# Designing a nanobody against a SmpA / OmlA family protein

The surface our nanobody covers is mostly a set of β-strands, where exposed hydrophobic side chains lie among charged ones, with loops at the border. It belongs to a SmpA / OmlA family protein from Bradyrhizobium erythrophlei.

Target sequence: MVLACVPGNARATCGVTRASYAALQMLMAYSDVVKTLGCEGEHIFDRKDDPSMVSYEYMWDGAAPRSSVSLVFGNGKLMSMSQYNLD

Starting nanobody: QVQLVESGGGSVQAGGSLRLSCAASGSSFRLYAMGWYRQAPGKQRELVAAINSGGLTNYADFVKGRFTISRDNAKNTVYLQMNSLKPEDTAVYYCKAFASAWNSPVPGGTYWGQGTQVTVSS

The predicted pose of the binder on its target:
Amino acid sequence: MVLACVPGNARATCGVTRASYAALQMLMAYSDVVKTLGCEGEHIFDRKDDPSMVSYEYMWDGAAPRSSVSLVFGNGKLMSMSQYNLD
Amino acid sequence: QVQLVESGGGSVQAGGSLRLSCAASGSSFRLYAMGWYRQAPGKQRELVAAINSGGLTNYADFVKGRFTISRDNAKNTVYLQMNSLKPEDTAVYYCKAFASAWNSPVPGGTYWGQGTQVTVSS
Repeated sequence: MVLACVPGNARATCGVTRASYAALQMLMAYSDVVKTLGCEGEHIFDRKDDPSMVSYEYMWDGAAPRSSVSLVFGNGKLMSMSQYNLD
Repeated sequence: QVQLVESGGGSVQAGGSLRLSCAASGSSFRLYAMGWYRQAPGKQRELVAAINSGGLTNYADFVKGRFTISRDNAKNTVYLQMNSLKPEDTAVYYCKAFASAWNSPVPGGTYWGQGTQVTVSS
């Protein structure tokens, strides 16, 4: 990778845009989110303290500097969407 | 703005221990999730451990109980205690600050430190 300004930006193939983020819909399965965003997310945290709802948080880098997306899946379905600094 | 400075890296023999520190600037530290990542030459950067603002942790499978992430909000510092080190743990270790959906929004987005070298000899 030759374009990274900071070592942490080594992933060149995916950066979520405001347009691809806007295409997400609640209750999408993780696999449909990956298809929509064009890449796998990074599994960061999970919550298993409620046996009726196991939740997983995945993160994506955004295309804009220092931008990111956080998506939470409950029982396999998109339940929460957050974005930070998307263009 | 958040600036992150890692320290505590160095050379150690296999089986040894190191404690990495990541000092953060800014009064918003307690609101950020923090992560340690590593990158060996020729490999992609990979998550080692993460801790959110509420203390929830996650570890990569390769850690297998050898490393512990912790945070001290009074000192604006996140730590990685690394025990039972192996030559394959040799890498540059980076600190990351980021927003997590579960623990309040933060101002700004993702920030990275410059990294600290860890070298484990056999």

Every structure and binding effect here comes from prediction, not measurement. Numbering runs sequentially along each chain rather than following an antibody scheme.

At the start, the binder's CDR1, CDR2 and part of CDR3 gather around target Ile44 and Phe45, while CDR3 also reaches target Arg47, Glu57, Arg66 and Tyr84. Each variant mutates the incumbent, the best binder so far, and is compared with it.

## Variant 1

If p.Asn52Asp and p.Thr110Val go into the binder, is the complex more or less stable?

Result: More stable, by prediction. In CDR2, Asp52 keeps asparagine's contact with target Phe45 and adds a salt bridge to target Arg47. In CDR3, Val110 retains threonine's packing and backbone pairing with target Arg66, gaining a backbone hydrogen bond to it. Either mutation could help, and both carry forward.

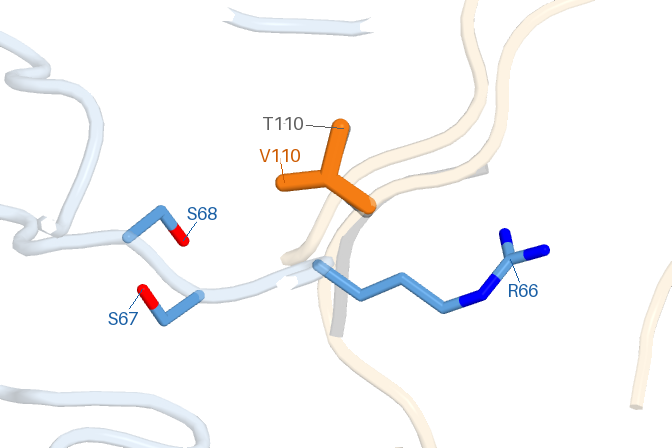
p.Thr110Val beside target Arg66, Ser67 and Ser68, with the old side chain gray, the new one orange and target residues blue. Each close-up shows one of several predicted models, with close polar atoms joined by dashes; a bond that most other predictions lack is treated as absent in the text.

## Variant 2

What happens to affinity when CDR3 receives p.Trp102Asp and p.Pro107Gly?

Result: Predicted affinity rises. Trp102 lies against target Arg47, Ser55, Glu57 and Val72; aspartate trades that broad contact for a salt bridge to Arg47. Gly107, unlike the detached proline, hydrogen-bonds through its backbone to target Asn85. Charge pairing and flexibility may outweigh the lost packing and binder Ser100's lost bond to Glu57. Both mutations join the incumbent.

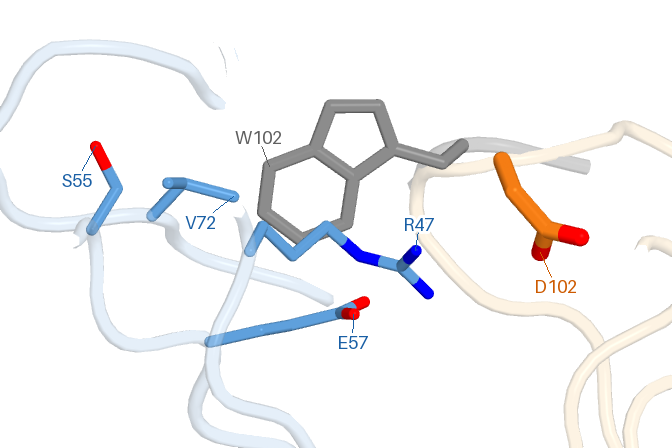
p.Trp102Asp with target Arg47, Ser55, Glu57 and Val72.

## Variant 3

Suppose we are considering ordering p.Ala33Gly with p.Asn58Ile. Does it bind better or worse than the incumbent?

Result: Far worse in prediction, with no reliable placement on the target. Glycine removes the CDR1 methyl group touching target Phe45, and isoleucine cannot reproduce the side-chain hydrogen bond from CDR2's Asn58 to the backbone of target Ile44. Either loss could matter. The incumbent stays.

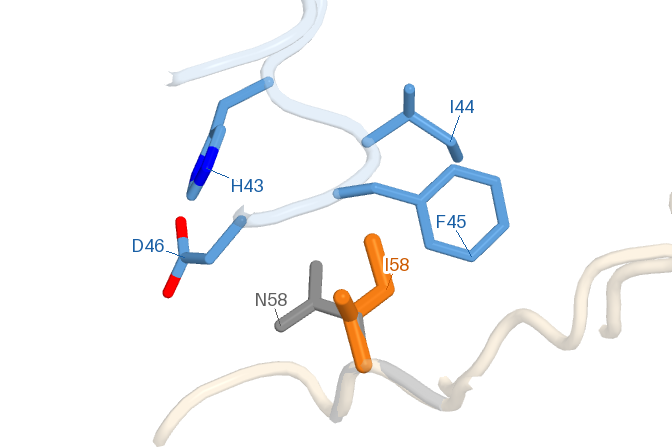
p.Asn58Ile, overlaid on the earlier pose, with target Ile44 and Phe45.

## Variant 4

Would p.Asp52His and p.Gly109Leu make the complex more or less stable?

Result: Less stable, as modelled. His52 still touches target Phe45, but the salt bridge to target Arg47 disappears, as does binder Ser100's hydrogen bond to that arginine. In CDR3, Leu109 rests against target Arg66 and Asn85, which glycine only grazes. That added packing apparently fails to compensate, so neither mutation stays.

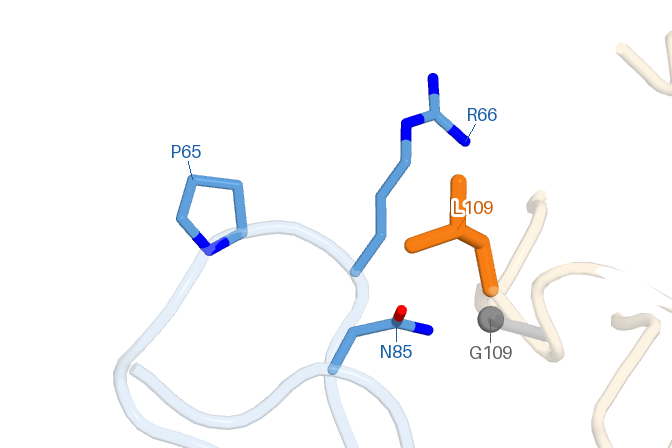
p.Gly109Leu with target Pro65, Arg66 and Asn85.

## Variant 5

How does affinity respond to p.Leu56Phe and p.Asn58Ser in CDR2?

Result: Predicted affinity falls sharply, and the binding mode becomes uncertain. Leu56 fits against target Phe45 and Arg47, where a rigid ring may be awkward. Serine may be too short to reach the backbone of target Ile44 as Asn58 does. We keep the incumbent.

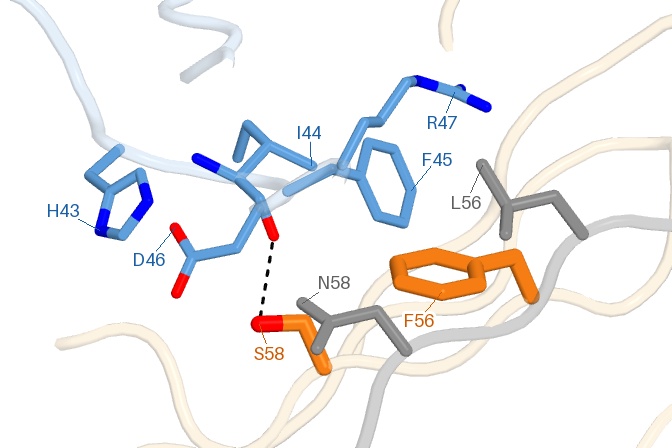
p.Leu56Phe and p.Asn58Ser with target Ile44, Phe45 and Arg47.

## Variant 6

Is p.Asp52Thr with p.Asp102Trp worth ordering over the incumbent?

Result: No; predicted binding drops steeply. The binder shifts, bringing Thr52 to target Met26 and Trp102 to target Met59. Both salt bridges to target Arg47 vanish, and binder Leu56 and Ser100 leave that arginine too. The acidic pair plausibly helps hold the incumbent's orientation.

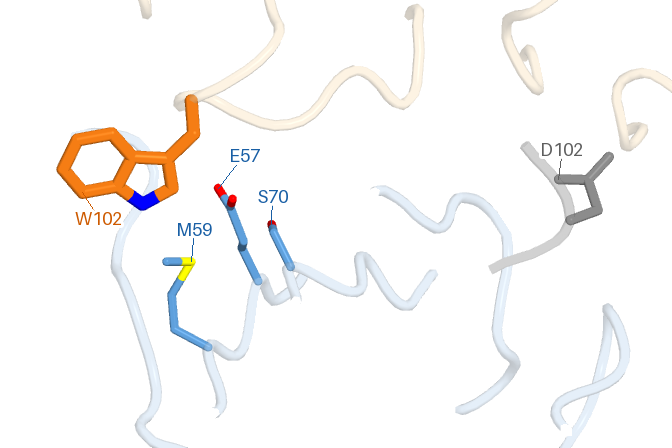
p.Asp102Trp, with the old binder overlaid on the new pose, near target Glu57, Met59 and Ser70.

## Variant 7

With p.Asp52Asn and p.Asn103Tyr, does the complex gain or lose stability?

Result: It loses predicted stability. Asn52 keeps target Phe45 but lacks the charge to pair with target Arg47. CDR3 position 103 only brushes target Tyr84, before and after. Binder Ala101 gains a hydrogen bond to target Ser70, while Ser100 and Gly107 lose theirs to target Arg47 and Asn85. The missing charge is a likely cause, though not isolated. The incumbent stands.

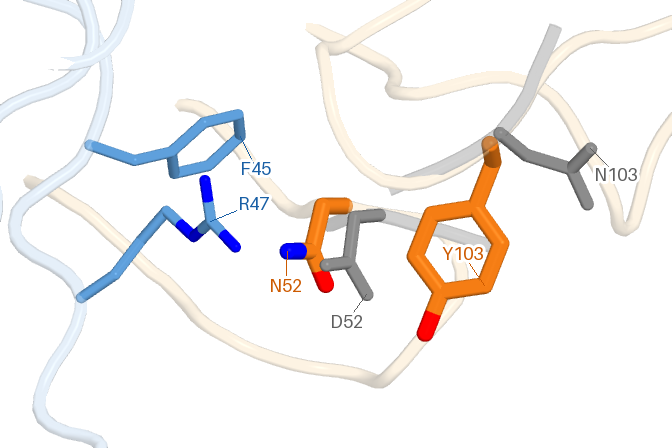
p.Asp52Asn and p.Asn103Tyr with target Phe45 and Arg47.

## Variant 8

What do p.Ala33Trp and p.Gly107Arg do to affinity?

Result: Predicted affinity falls a long way, and no trustworthy pose emerges. Tryptophan may crowd the space Ala33 occupies against target Phe45. Arginine may restrict the backbone shape that lets Gly107 reach target Asn85. Both are discarded.

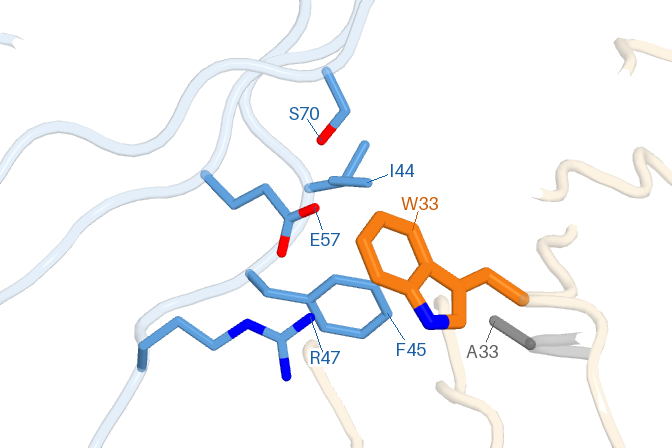
p.Ala33Trp with target Ile44, Phe45 and Arg47.

## Variant 9

If we order p.Val110Glu with p.Tyr111Trp, should we expect better or worse binding?

Result: Much worse predicted binding, without a dependable pose. Both CDR3 positions lie against target Arg66. Glutamate might seem a natural partner, but Val110 works through backbone bonds and packing, which a β-branched residue may support better. Tryptophan's bulk could also interfere. Neither is kept.

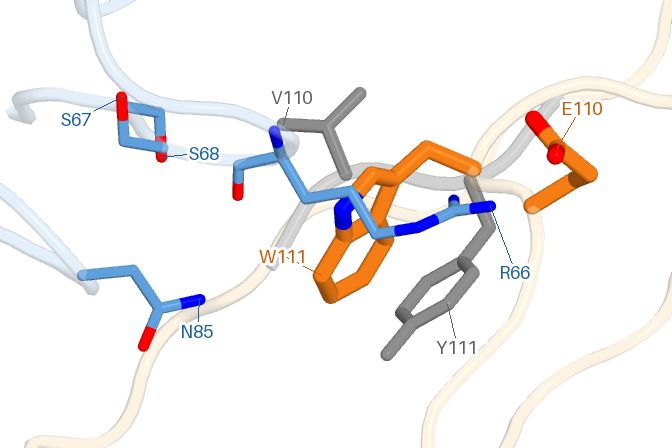
p.Val110Glu and p.Tyr111Trp, overlaid on the earlier pose, with target Arg66 and Asn85.

## Variant 10

Is the complex more or less stable with p.Asp52Gly and p.Gly109Gln?

Result: Far less stable by prediction, with the docking unresolved. Glycine removes the side chain that meets target Phe45 and Arg47. Glutamine may also constrain CDR3 where Gly109 skims target Arg66, Tyr84 and Asn85. The incumbent remains.

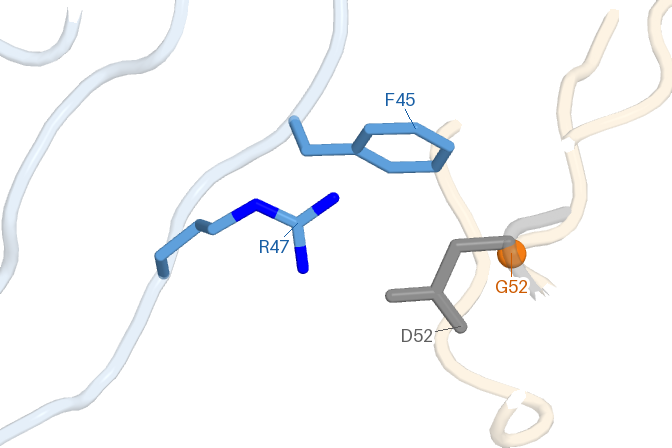
p.Asp52Gly, overlaid on the earlier pose, with target Phe45 and Arg47.

## Variant 11

Where does affinity go with p.Asp52Arg, p.Ala101Ser and p.Asp102Ile?

Result: Predicted affinity plunges, and the pose is doubtful. Both acidic partners of target Arg47 are removed, one for a positive charge that probably repels it. The effect of adding a hydroxyl to CDR3's Ala101, whose backbone bonds to target Glu57, cannot be separated out. None carries forward.

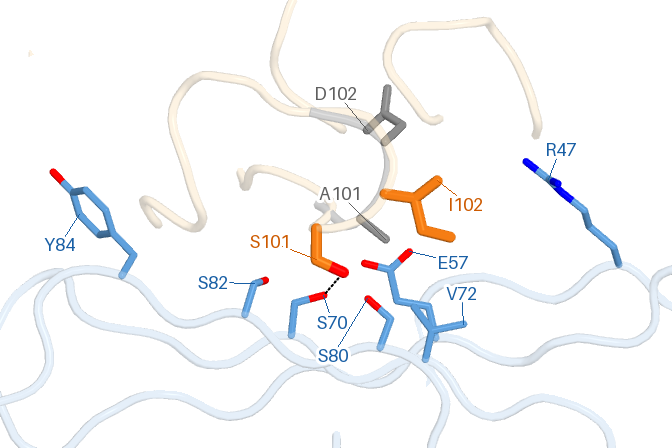
p.Ala101Ser and p.Asp102Ile with target Arg47, Glu57 and Ser70.

## Variant 12

Would an order for p.Lys96Arg with p.Ser100Arg bring a better or worse binder?

Result: A far worse one, the prediction says, with no settled pose. At the base of CDR3, Lys96 hardly meets target Glu42. Ser100, however, touches target Phe45 and hydrogen-bonds to target Arg47 and Tyr84, so a long cation there could both crowd and repel. The incumbent holds.

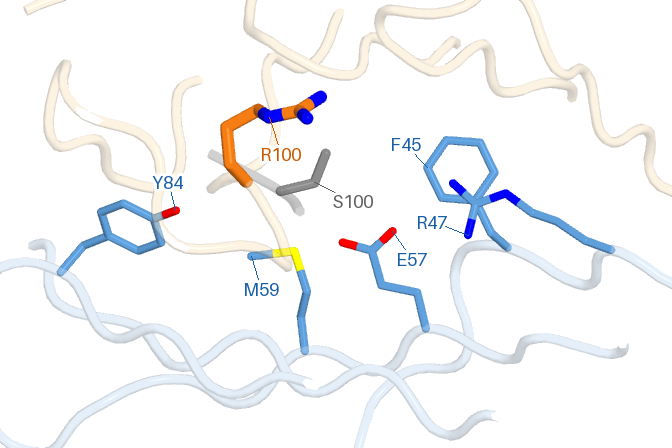
p.Ser100Arg with target Phe45, Arg47 and Tyr84.

## Variant 13

Do p.Ile51Pro, p.Leu56Val and p.Asp102Glu stabilize or destabilize the complex?

Result: They strongly destabilize it in prediction, leaving its arrangement unclear. Ile51 scarcely touches target Phe45, but proline could distort CDR2. Valine shortens Leu56's reach toward target Phe45 and Arg47, and glutamate may misplace the charge that Asp102 presents to Arg47. All are set aside.

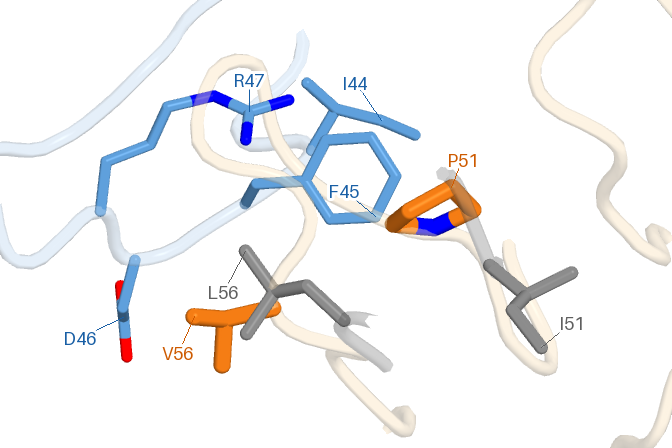
p.Leu56Val and p.Ile51Pro, overlaid on the earlier pose, with target Phe45 and Arg47.

## Variant 14

What happens to affinity with p.Leu56Asn and p.Tyr111Phe?

Result: Predicted affinity falls steeply, with no credible pose. Asparagine puts a polar amide where leucine covers target Phe45, probably a poorer match. Phenylalanine keeps the ring that meets target Arg66 but drops its hydroxyl, at an unknown cost. The incumbent is unchanged.

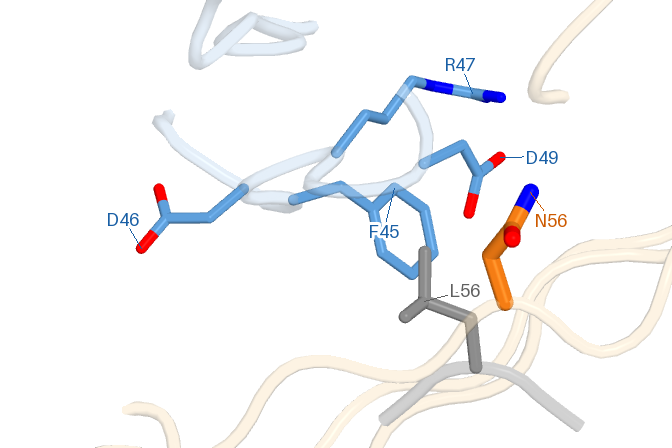
p.Leu56Asn with target Phe45 and Arg47.

## Variant 15

Should we order p.Gly109Asp with p.Val110Ser in place of the incumbent?

Result: No; binding is predicted to be far worse, and placement is unreliable. Aspartate brings charge near target Arg66 but sacrifices glycine's backbone freedom. Serine lacks the branching with which Val110 leans against that arginine. Either could unsettle the backbone pairing, and neither stays.

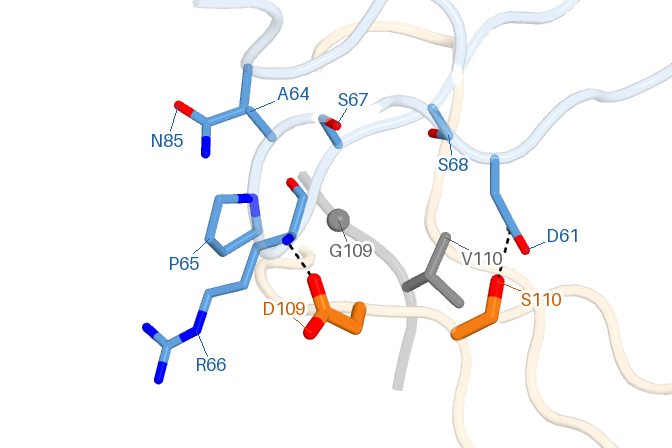
p.Val110Ser and p.Gly109Asp with target Asp61, Arg66 and Asn85.

## Variant 16

If CDR3 takes p.Phe98Leu and p.Ala99Leu, is the complex more or less stable?

Result: Much less stable as computed, with no convincing pose. Phe98 covers target Ile44 and Phe45, and leucine may not replace its flat aromatic face. Leu99 adds branched bulk where alanine meets target Tyr84, with no separable effect. We retain the incumbent.

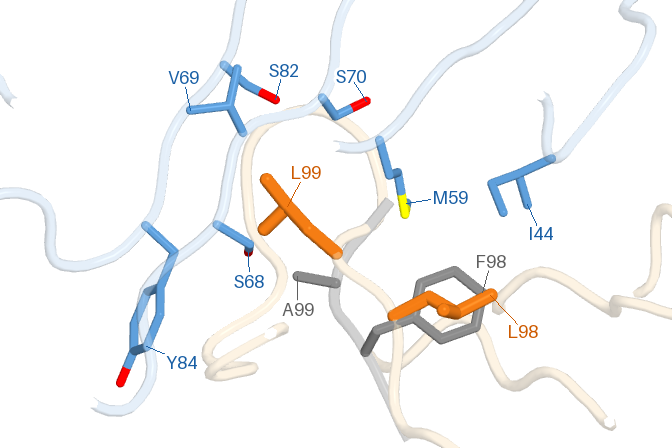
p.Phe98Leu and p.Ala99Leu with target Ile44, Met59 and Tyr84.

## Variant 17

How does affinity change with p.Ala33Ser, p.Ala99Met and p.Val106Pro?

Result: Predicted affinity rises. Ser33 stays small and keeps touching target Phe45. Met99 preserves the contact with target Tyr84, perhaps molding its flexible chain to the ring. Pro106, like valine, makes no lasting target contact but could shape CDR3, where the backbone bond to target Asn85 moves from Gly107 to Gly108. The contacts do not single out a cause. All three enter the incumbent.

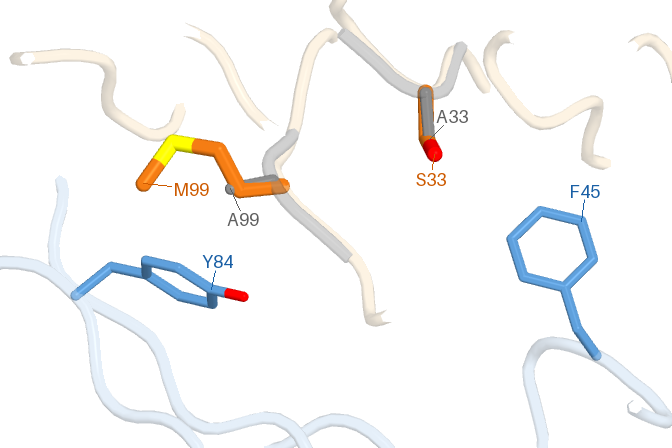
p.Ala99Met and p.Ala33Ser with target Phe45 and Tyr84.

## Variant 18

Weighing an order for p.Ser33Asp with p.Tyr111Leu, do we expect better or worse binding?

Result: Predicted binding is far worse, and the pose cannot be trusted. Aspartate may bury a charge where serine meets target Phe45, while leucine removes the aromatic ring lying against target Arg66. Both are dropped.

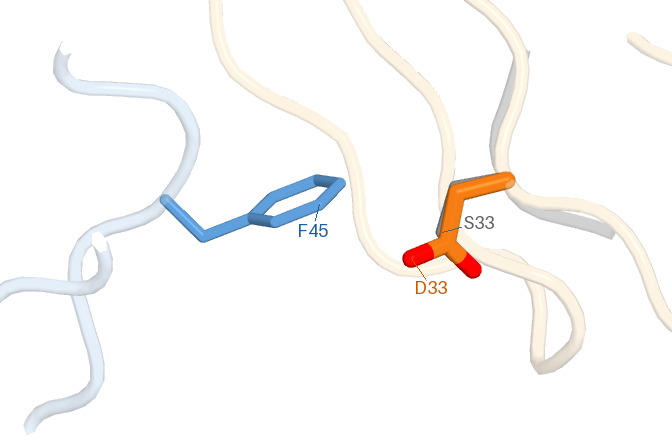
p.Ser33Asp with target Phe45.

## Variant 19

Would p.Asp52Glu, p.Phe98Tyr and p.Asp102Glu leave the complex more or less stable?

Result: Far less stable in prediction, with no well-defined pose. The glutamates conserve charge but may overshoot the aspartates' salt-bridge geometry at target Arg47. Tyrosine adds a hydroxyl to the hydrophobic contact with target Ile44 and Phe45. Even conservative mutations can be costly together, and the incumbent stays.

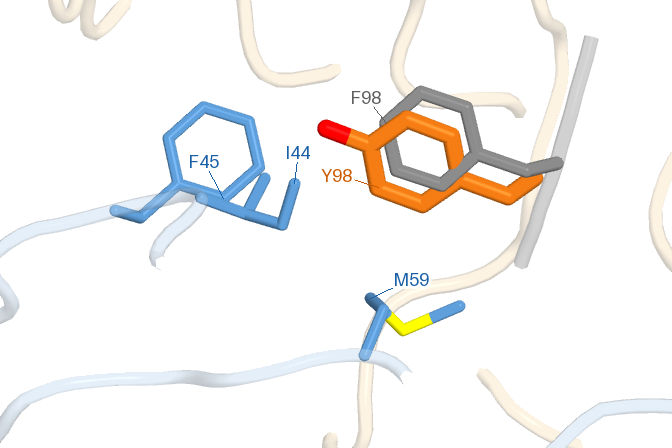
p.Phe98Tyr with target Ile44, Phe45 and Met59.

## What this target wants from a binder

Variant 17 is the best design overall, predicted to bind far better than the start through a confidently modelled interface. It carries p.Ala33Ser, p.Asn52Asp, p.Ala99Met, p.Trp102Asp, p.Val106Pro, p.Pro107Gly and p.Thr110Val.

Final nanobody: QVQLVESGGGSVQAGGSLRLSCAASGSSFRLYSMGWYRQAPGKQRELVAAIDSGGLTNYADFVKGRFTISRDNAKNTVYLQMNSLKPEDTAVYYCKAFMSADNSPPGGGVYWGQGTQVTVSS

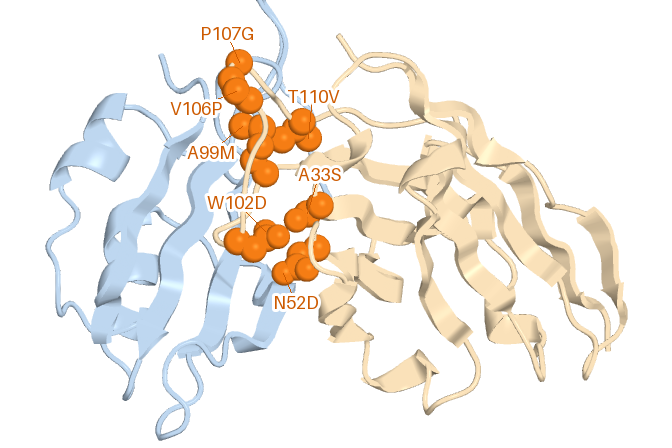
The final complex, target pale blue and binder pale orange, with side chains that differ from the start as orange spheres.

Because mutations always arrive in groups, preferences at single positions remain inferences. Around target Ile44 and Phe45, the predictions favor a close fit from the binder: a small, uncharged side chain at 33, leucine at 56, phenylalanine at 98, and Asn58 bonding to the target backbone. Binder Tyr37, Leu47 and Ala50 also contact this strand, though they go untested.

At target Arg47, they favor aspartates at binder positions 52 and 102, supported by a hydrogen bond from Ser100. At target Arg66, they favor the binder's Val110 for backbone pairing and Tyr111 for aromatic packing. Binder Met99 suits target Tyr84, while the backbone of Ala101 and the glycine-rich end of CDR3 reach target Glu57 and Asn85.

The predictions argue against removing or lengthening those aspartates, placing positive charge near target Arg47, crowding target Phe45, or replacing binder Gly109. Acidic residues are not a general answer either: they accompany gains opposite target Arg47, but losses beside target Arg66.